Student: Which surface does the nanobody cover on this protein-tyrosine-phosphatase from Acidiferrobacter?

The target sequence is: MYKRRARLAFASSSPALAERAARIALARGADWVEACSCPAGAVPSACDLLVTLDRAALEACPHLPPGCRHAHWPLSTSPTDADIVSRVDGLVGGMRLLARLDGSEAPGGTCRA

The starting nanobody is: EVQLLESGGGEVQPGGSLRLSCAASGFTFSDSVMSWYRQAPGKQREWVSYISKDGIIEYAESVKGRFTISRDNAKNTLYLQMSSLRAEDTAVYYCAKSPNPDTLIINNDFYNVWGQGTLVTVKP

The predicted pose of the binder on its target:
């Protein structure tokens, strides 16, 4: 059985932070995830996990696509790369959890990163 | 086995105060992000507040300035001090632990560990 990559979207009121998180996720977990960034209040139509990076994104979270989960990272106001790397590694290390959320398909979603 | 047990709910008059407690066991409490949620009758469960292992705290806008989250790592206990209570605060309050120490799972009851909840009723 072929296992598919999870589609992650990183949402923030800071576009730079969301892009940075998506780049780190791709660099560290490309075998397991696809990643993109989006503004607070948005989510791609094909998304397995939306990760919100600040309070504004947490509270602006839209209606999610079916099967999409919502996670949040409590981050300081100026998170370091190490803060983001640690959290990405936790997500990638839990990939059996994420890969089991839907079980059967590798959707070809569009990500705006 | 991870277990969470909420207590401290009850009936209170508008403007009153309550302190909720959540006794935790089965994990390293001091290394976890902990949160409070609530569910009013007929509504979806909503996030109320979180506190990270490093002391990062956030509140939902509807409770900011009235509620205070805290933790006692020596007692493995999470607290929510509620003040200036209003009728719209009537709900079952839950504490929650996500599967990761740095990540809250907002909309998936299966992956979070939840307590049984404690009812807060603010009489009109």
């Amino acid at each position: 059985m072929y296992k598919r990559r999870a589609r992650l979207a990183f949402a923030s009121s800071s576009p730079a932070l969301a892009e940075r998180a998506a780049r780190i996720a791709l660099a560290r977990g490309a075998d397991w995830v696809e990643a993109c960034s989006c503004p607070a209040g948005a989510v791609p139509s094909a998304c397995d996990l939306l990760v919100t990076l600040d309070r504004a994104a947490l509270e602006a979270c839209p209606h999610l696509p079916p099967g999409c989960r919502h996670a949040h990272w409590p981050l300081s106001t100026s998170p370091t790369d190490a803060d983001i790397v640690s959290r990405v590694d936790g997500l990638v290390g839990g990939m059996r959890l994420l890969a089991r959320l839907d079980g059967s398909e590798a959707p070809g979603g569009t990500c705006r990163a | 086995e991870v277990q969470l047990l909420e207590s401290g709910g009850g009936e209170v008059q508008p403007g009153g105060s309550l302190r909720l407690s959540c006794a935790a066991s089965g994990f390293t409490f001091s290394d976890s992000v902990m949160s409070w949620y609530r569910q009013a009758p007929g509504k979806q469960r909503e996030w109320v507040s979180y506190i990270s292992k490093d002391g990062i705290i956030e509140y939902a806008e509807s409770v900011k300035g009235r509620f205070t989250i805290s933790r006692d790592n020596a007692k493995n206990t999470l607290y929510l001090q509620m003040s200036s209570l209003r009728a719209e605060d009537t709900a079952v309050y839950y504490c929650a632990k996500s599967p990761n120490p740095d990540t809250l799972i907002i909309n998936n009851d299966f992956y979070n560990v939840w307590g049984q909840g404690t009812l807060v009723t603010v009489k009109p």

Tutor: It covers a strand running through target R69 to W73, the loop beyond it at P74, and nearby helices bearing R55, L58, E59 and R87. The nanobody's CDR3 pairs with the strand through backbone hydrogen bonds, while CDR2 meets H72, the loop and R55. Numbering is sequential along each chain, not an antibody scheme. Every structure and binding effect here is predicted rather than measured.

Student: What does Y50L do in the binder's CDR2?

Tutor: It ranks far worse than the start. The tyrosine hydrogen-bonds to target H72 and rests against H72 and P74, whereas the mutant cannot be placed reliably on the target. Leucine has neither the ring nor the hydroxyl, and either loss could matter.

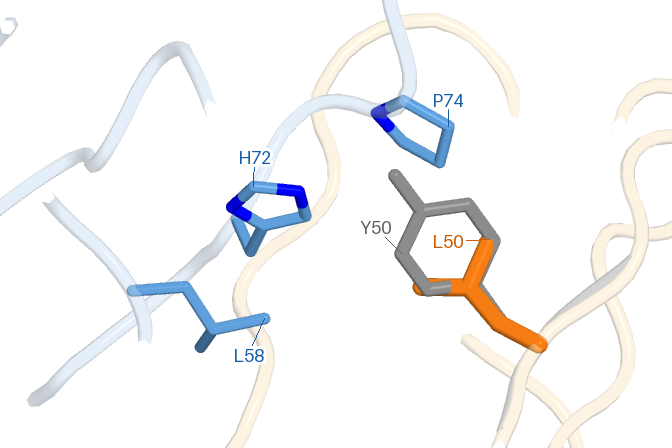
Y50L laid onto the earlier design's pose, with the old side chain gray, the new one orange, and target L58, H72 and P74 blue. Here and below, any dashes link polar atoms that lie close in one sampled model; only those that persist from model to model count as bonds in the text.

Student: And Y111G, in CDR3?

Tutor: That is predicted to be neutral, so the start remains the running best. Binder Y111 only grazes target R69, and glycine makes no lasting contact. Binder F110 comes to lie against R69, perhaps offsetting losses elsewhere, including the hydrogen bonds from binder N107 to the target backbone.

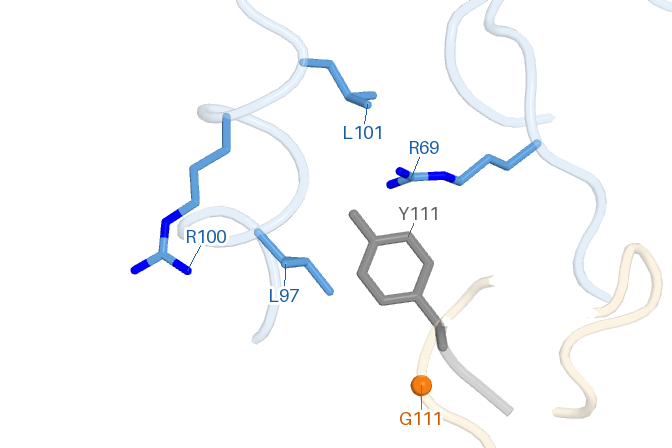
Y111G with target R69, L97, R100 and L101.

Student: How does I105F fare in the same loop?

Tutor: It ranks far better and becomes the running best. Isoleucine scarcely reaches target H70 and A71, but phenylalanine settles against A71 and L91. The larger ring probably fills a hydrophobic space between strand and helix. The framework contacts change too: binder K64 gains a salt bridge to target E59, while binder E61 loses its bridge to R55 and binder W47 leaves L58 and E59.

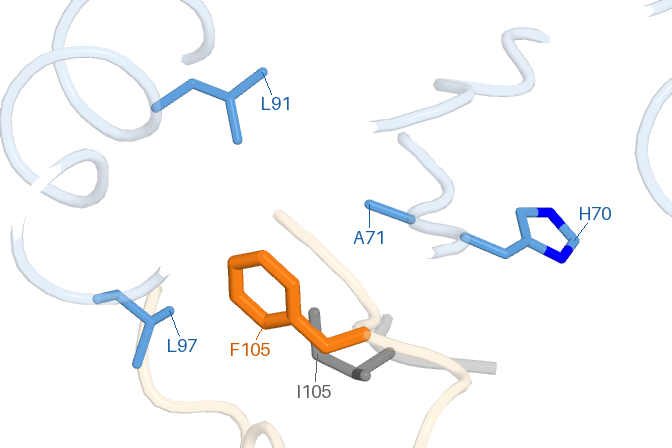
I105F with target H70, A71, L91 and L97.

Student: With F105 in place, what about L104R next door?

Tutor: The mutation is predicted to weaken binding greatly. Arginine keeps the backbone hydrogen bond to target H72 but loses leucine's packing against that residue. The pose shifts, breaking the K64 salt bridge and a hydrogen bond from binder D102 to target S86. A long, charged side chain seems a poor cover for the histidine.

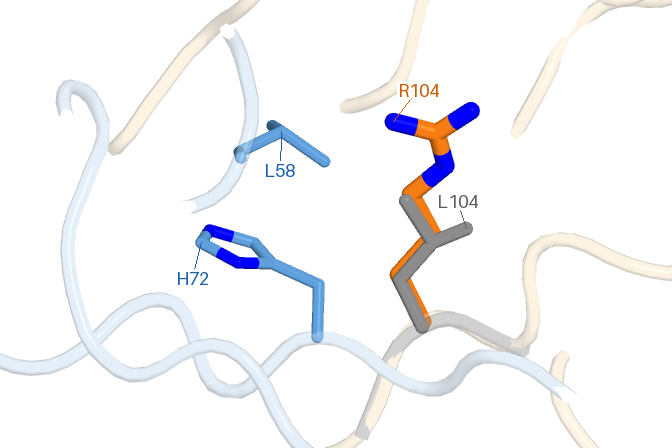
L104R with target L58 and H72.

Student: What comes of N108D, further along CDR3?

Tutor: It is predicted to be beneficial, and joins I105F in the running best. Neither asparagine nor aspartate touches the target consistently, so the contacts do not explain the gain.

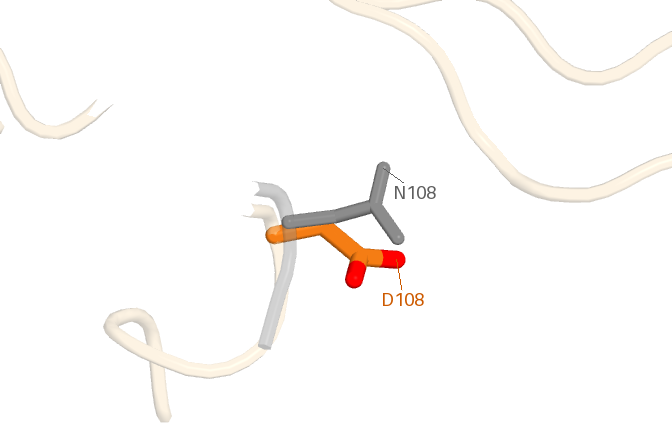
N108D, with no target residue close enough to be drawn.

Student: Back in CDR2, how does E58Y rank?

Tutor: Far worse. In the running best, binder E58 forms a salt bridge with target R55 and lies against R55 and L58, close to the like-charged E59. With tyrosine, no dependable pose emerges. Losing the charge and adding bulk are both plausible causes.

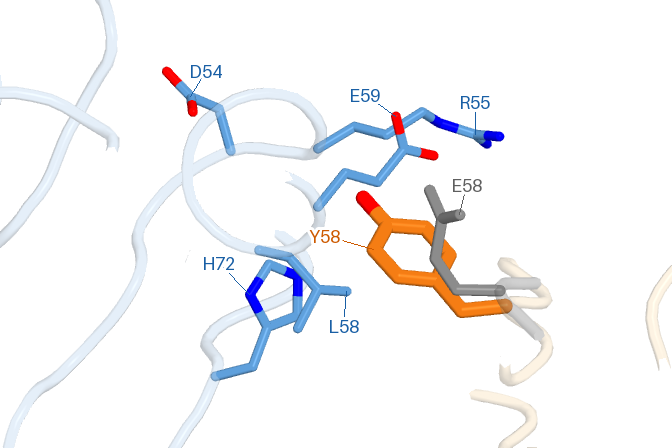
E58Y with target R55, L58, E59 and their neighbours.

Student: What happens with T103F in CDR3?

Tutor: The ranking hardly moves, and the mutation is not kept. Threonine hydrogen-bonds to target W73 and packs against it. Phenylalanine gives up that bond but spreads across W73, R87, G90 and L91, so broader packing may roughly repay the lost polar contact.

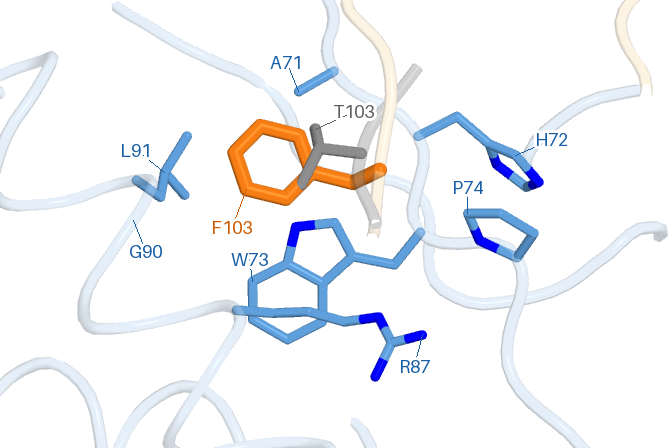
T103F with target residues including W73, R87, G90 and L91.

Student: And L104I?

Tutor: This mutant ranks worse than the running best. The backbone bond to target H72 survives, but the packing on H72 disappears, as it does with arginine. Isoleucine is just as nonpolar as leucine, which suggests that the position of the branch matters.

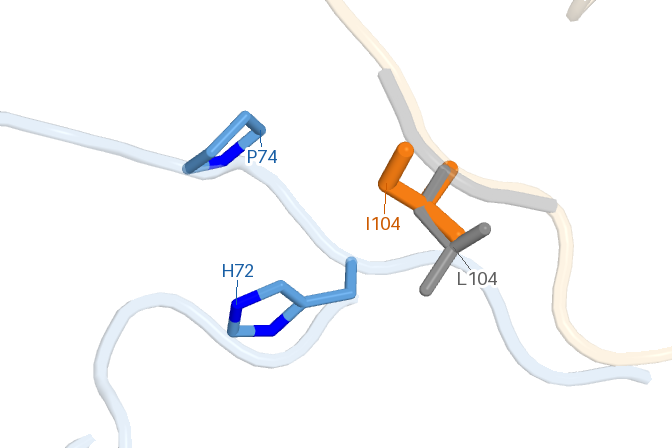
L104I with target H72 and P74.

Student: What does L104E do at that position?

Tutor: It is predicted to be strongly deleterious. Again the backbone bond stays and the packing on target H72 goes, and binder E61 now sits near the like-charged target E59. Losing leucine's fit appears costly in each case, and adding a charge of either sign costlier still.

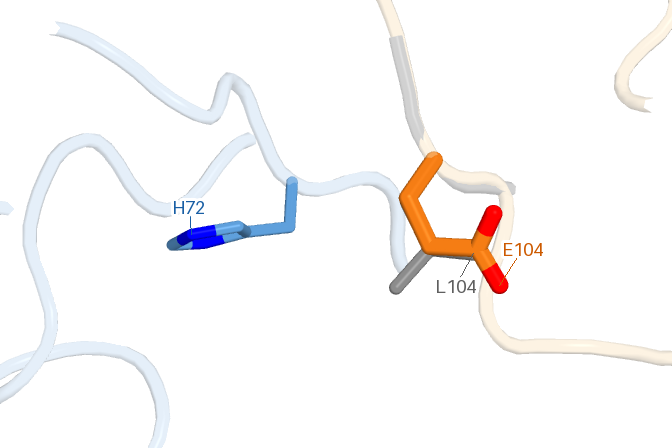
L104E with target H72.

Student: How about Y50R in CDR2?

Tutor: It ranks far worse. Tyrosine's hydrogen bond to target H72 and its packing on H72 and P74 give way to a complex with no well-defined arrangement. Neither a hydrogen-bond donor like arginine nor a hydrophobe like leucine substitutes, so the aromatic ring may be what suits this spot.

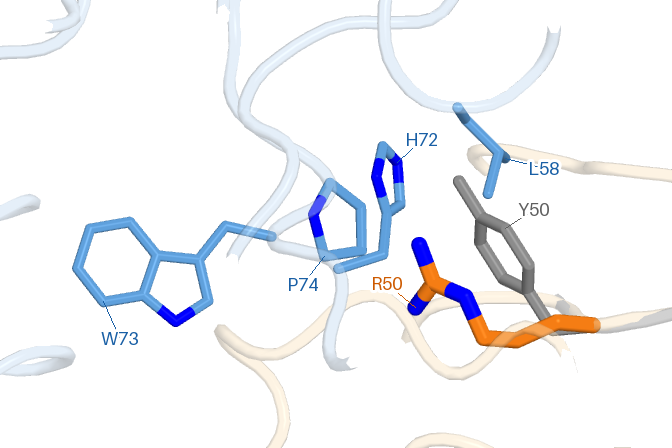
Y50R laid onto the earlier design's pose, with target L58, H72, W73 and P74.

Student: What is the prediction for N107T in CDR3?

Tutor: It is predicted to weaken binding. Asparagine leans on target R69 and hydrogen-bonds to the backbone of H70. Threonine keeps both kinds of contact and adds packing and a backbone-to-backbone bond with H70, so its own contacts do not explain the drop. Among the changes elsewhere, binder L104 loses its packing on target H72, which may be the cost.

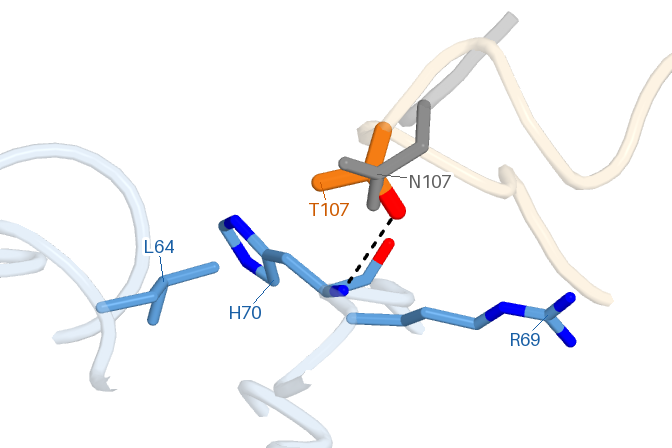
N107T with target L64, R69 and H70.

Student: And N107Y?

Tutor: That one ranks far worse. Tyrosine holds no stable contact with the target, so asparagine's interactions with R69 and the H70 backbone are gone. The ring is probably too large to sit where the small amide does.

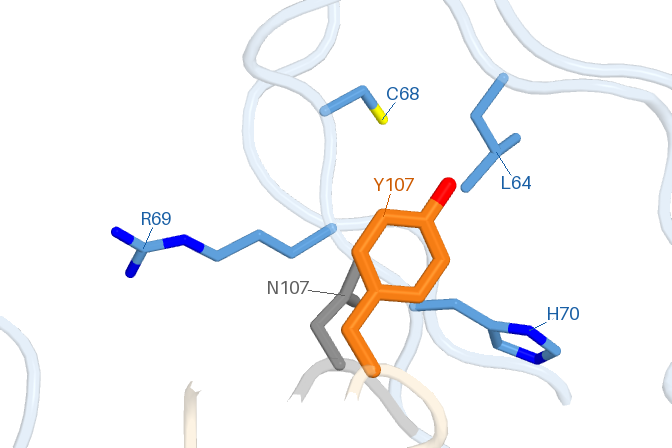
N107Y with target L64, C68, R69 and H70.

Student: What follows from I56V in CDR2?

Tutor: The mutation is predicted to be deleterious. Both side chains rest on target P74, so the contact partner is unchanged. Valine is one carbon smaller and may cover the proline less fully, though the contacts alone do not show that.

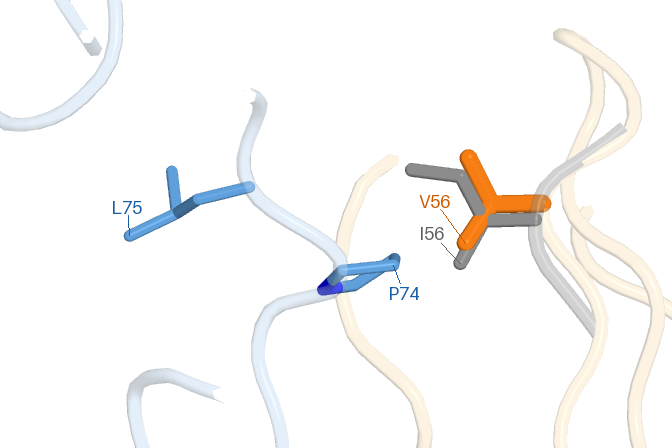
I56V with target P74 and L75.

Student: How does I106E fare in CDR3?

Tutor: It is predicted to weaken binding sharply. Isoleucine pairs its backbone with that of target H70 and also packs against it, while the mutant's placement is uncertain. Glutamate could make the same backbone bond in principle, so the likely trouble is a charge where a nonpolar side chain fits.

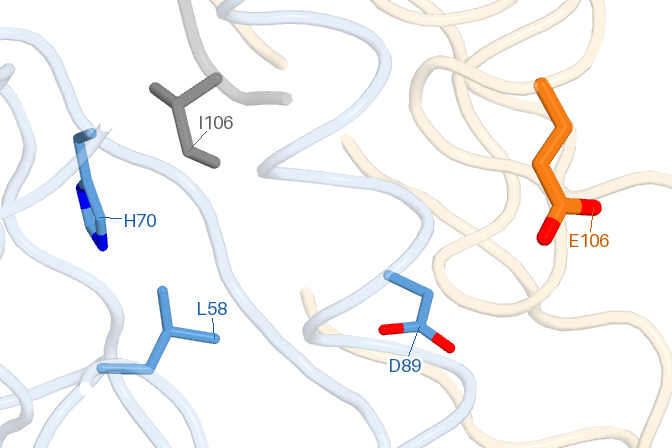
I106E laid onto the earlier design's pose, with target L58, H70 and D89.

Student: What about T103D?

Tutor: It ranks far worse. Threonine's hydrogen bond and packing with target W73 are replaced by no trustworthy pose at all. Since phenylalanine is tolerated here, size is unlikely to be the problem. Burying a carboxylate beside the tryptophan is the more plausible penalty.

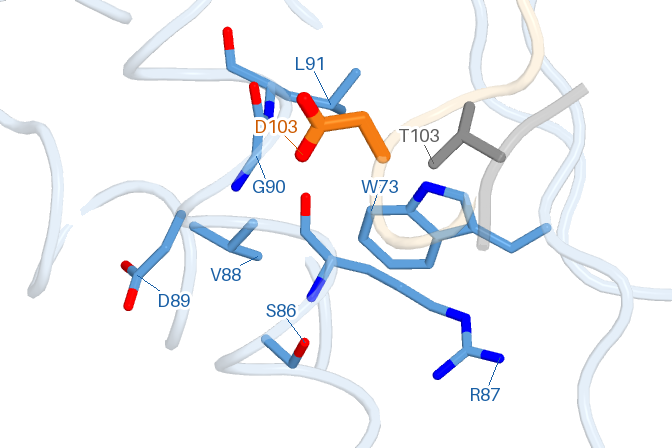
T103D laid onto the earlier design's pose, with target W73 and S86 through L91.

Student: And E58D in CDR2?

Tutor: It is predicted to strengthen binding and becomes the running best. Aspartate keeps the salt bridge to target R55 and the packing on R55 and L58, and now also touches E59, despite their like charges. Binder I57 gains a backbone hydrogen bond to R55, although hydrogen bonds from binder Y50 to target H72 and from the binder D102 backbone to target R87 are lost. The shorter acid may let CDR2 draw closer to the helix.

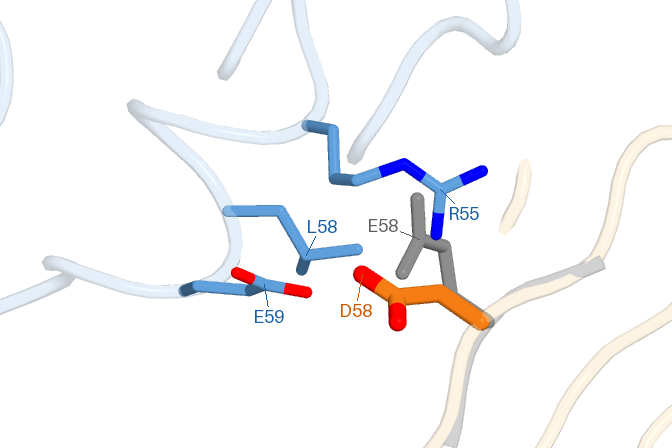
E58D with target R55, L58 and E59.

Student: Which design is best overall?

Tutor: The one carrying E58D, I105F and N108D. It ranks far better than the start, and its interface is predicted with confidence.

Its sequence is: EVQLLESGGGEVQPGGSLRLSCAASGFTFSDSVMSWYRQAPGKQREWVSYISKDGIIDYAESVKGRFTISRDNAKNTLYLQMSSLRAEDTAVYYCAKSPNPDTLFINDDFYNVWGQGTLVTVKP

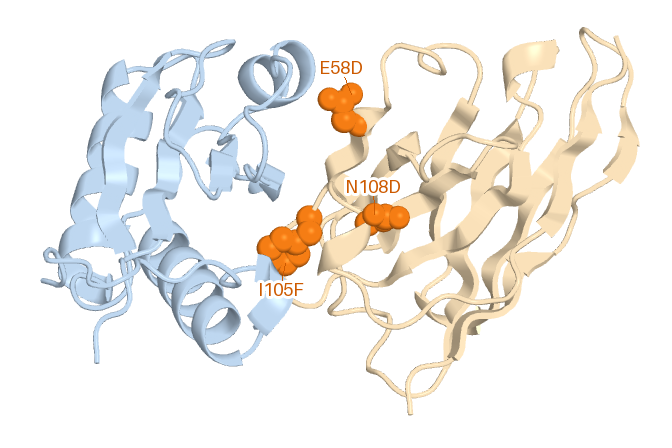
The whole final complex, with the target pale blue, the binder pale orange, and side chains that differ from the start as orange spheres.

Student: So what does this target want from a binder?

Tutor: The predictions favor a CDR3 whose backbone pairs with target H70 and H72, with closely fitting side chains alongside. That means binder L104 on H72, an aromatic F105 against A71 and L91, a nonpolar I106 on H70, and the small amide of N107 by R69 and the H70 backbone. Binder position 103 accepts threonine or phenylalanine against target W73. Aspartate is favored at binder 108 for reasons the contacts leave open, and the side chain at 111 appears dispensable.

In CDR2, they favor Y50 over target H72 and P74, isoleucine rather than valine at 56 against P74, and a short acid at 58 facing R55. They disfavor acids at binder 103, 104 and 106, arginine or isoleucine at 104, tyrosine at 58 or 107, threonine at 107, and trading the Y50 ring for leucine or arginine.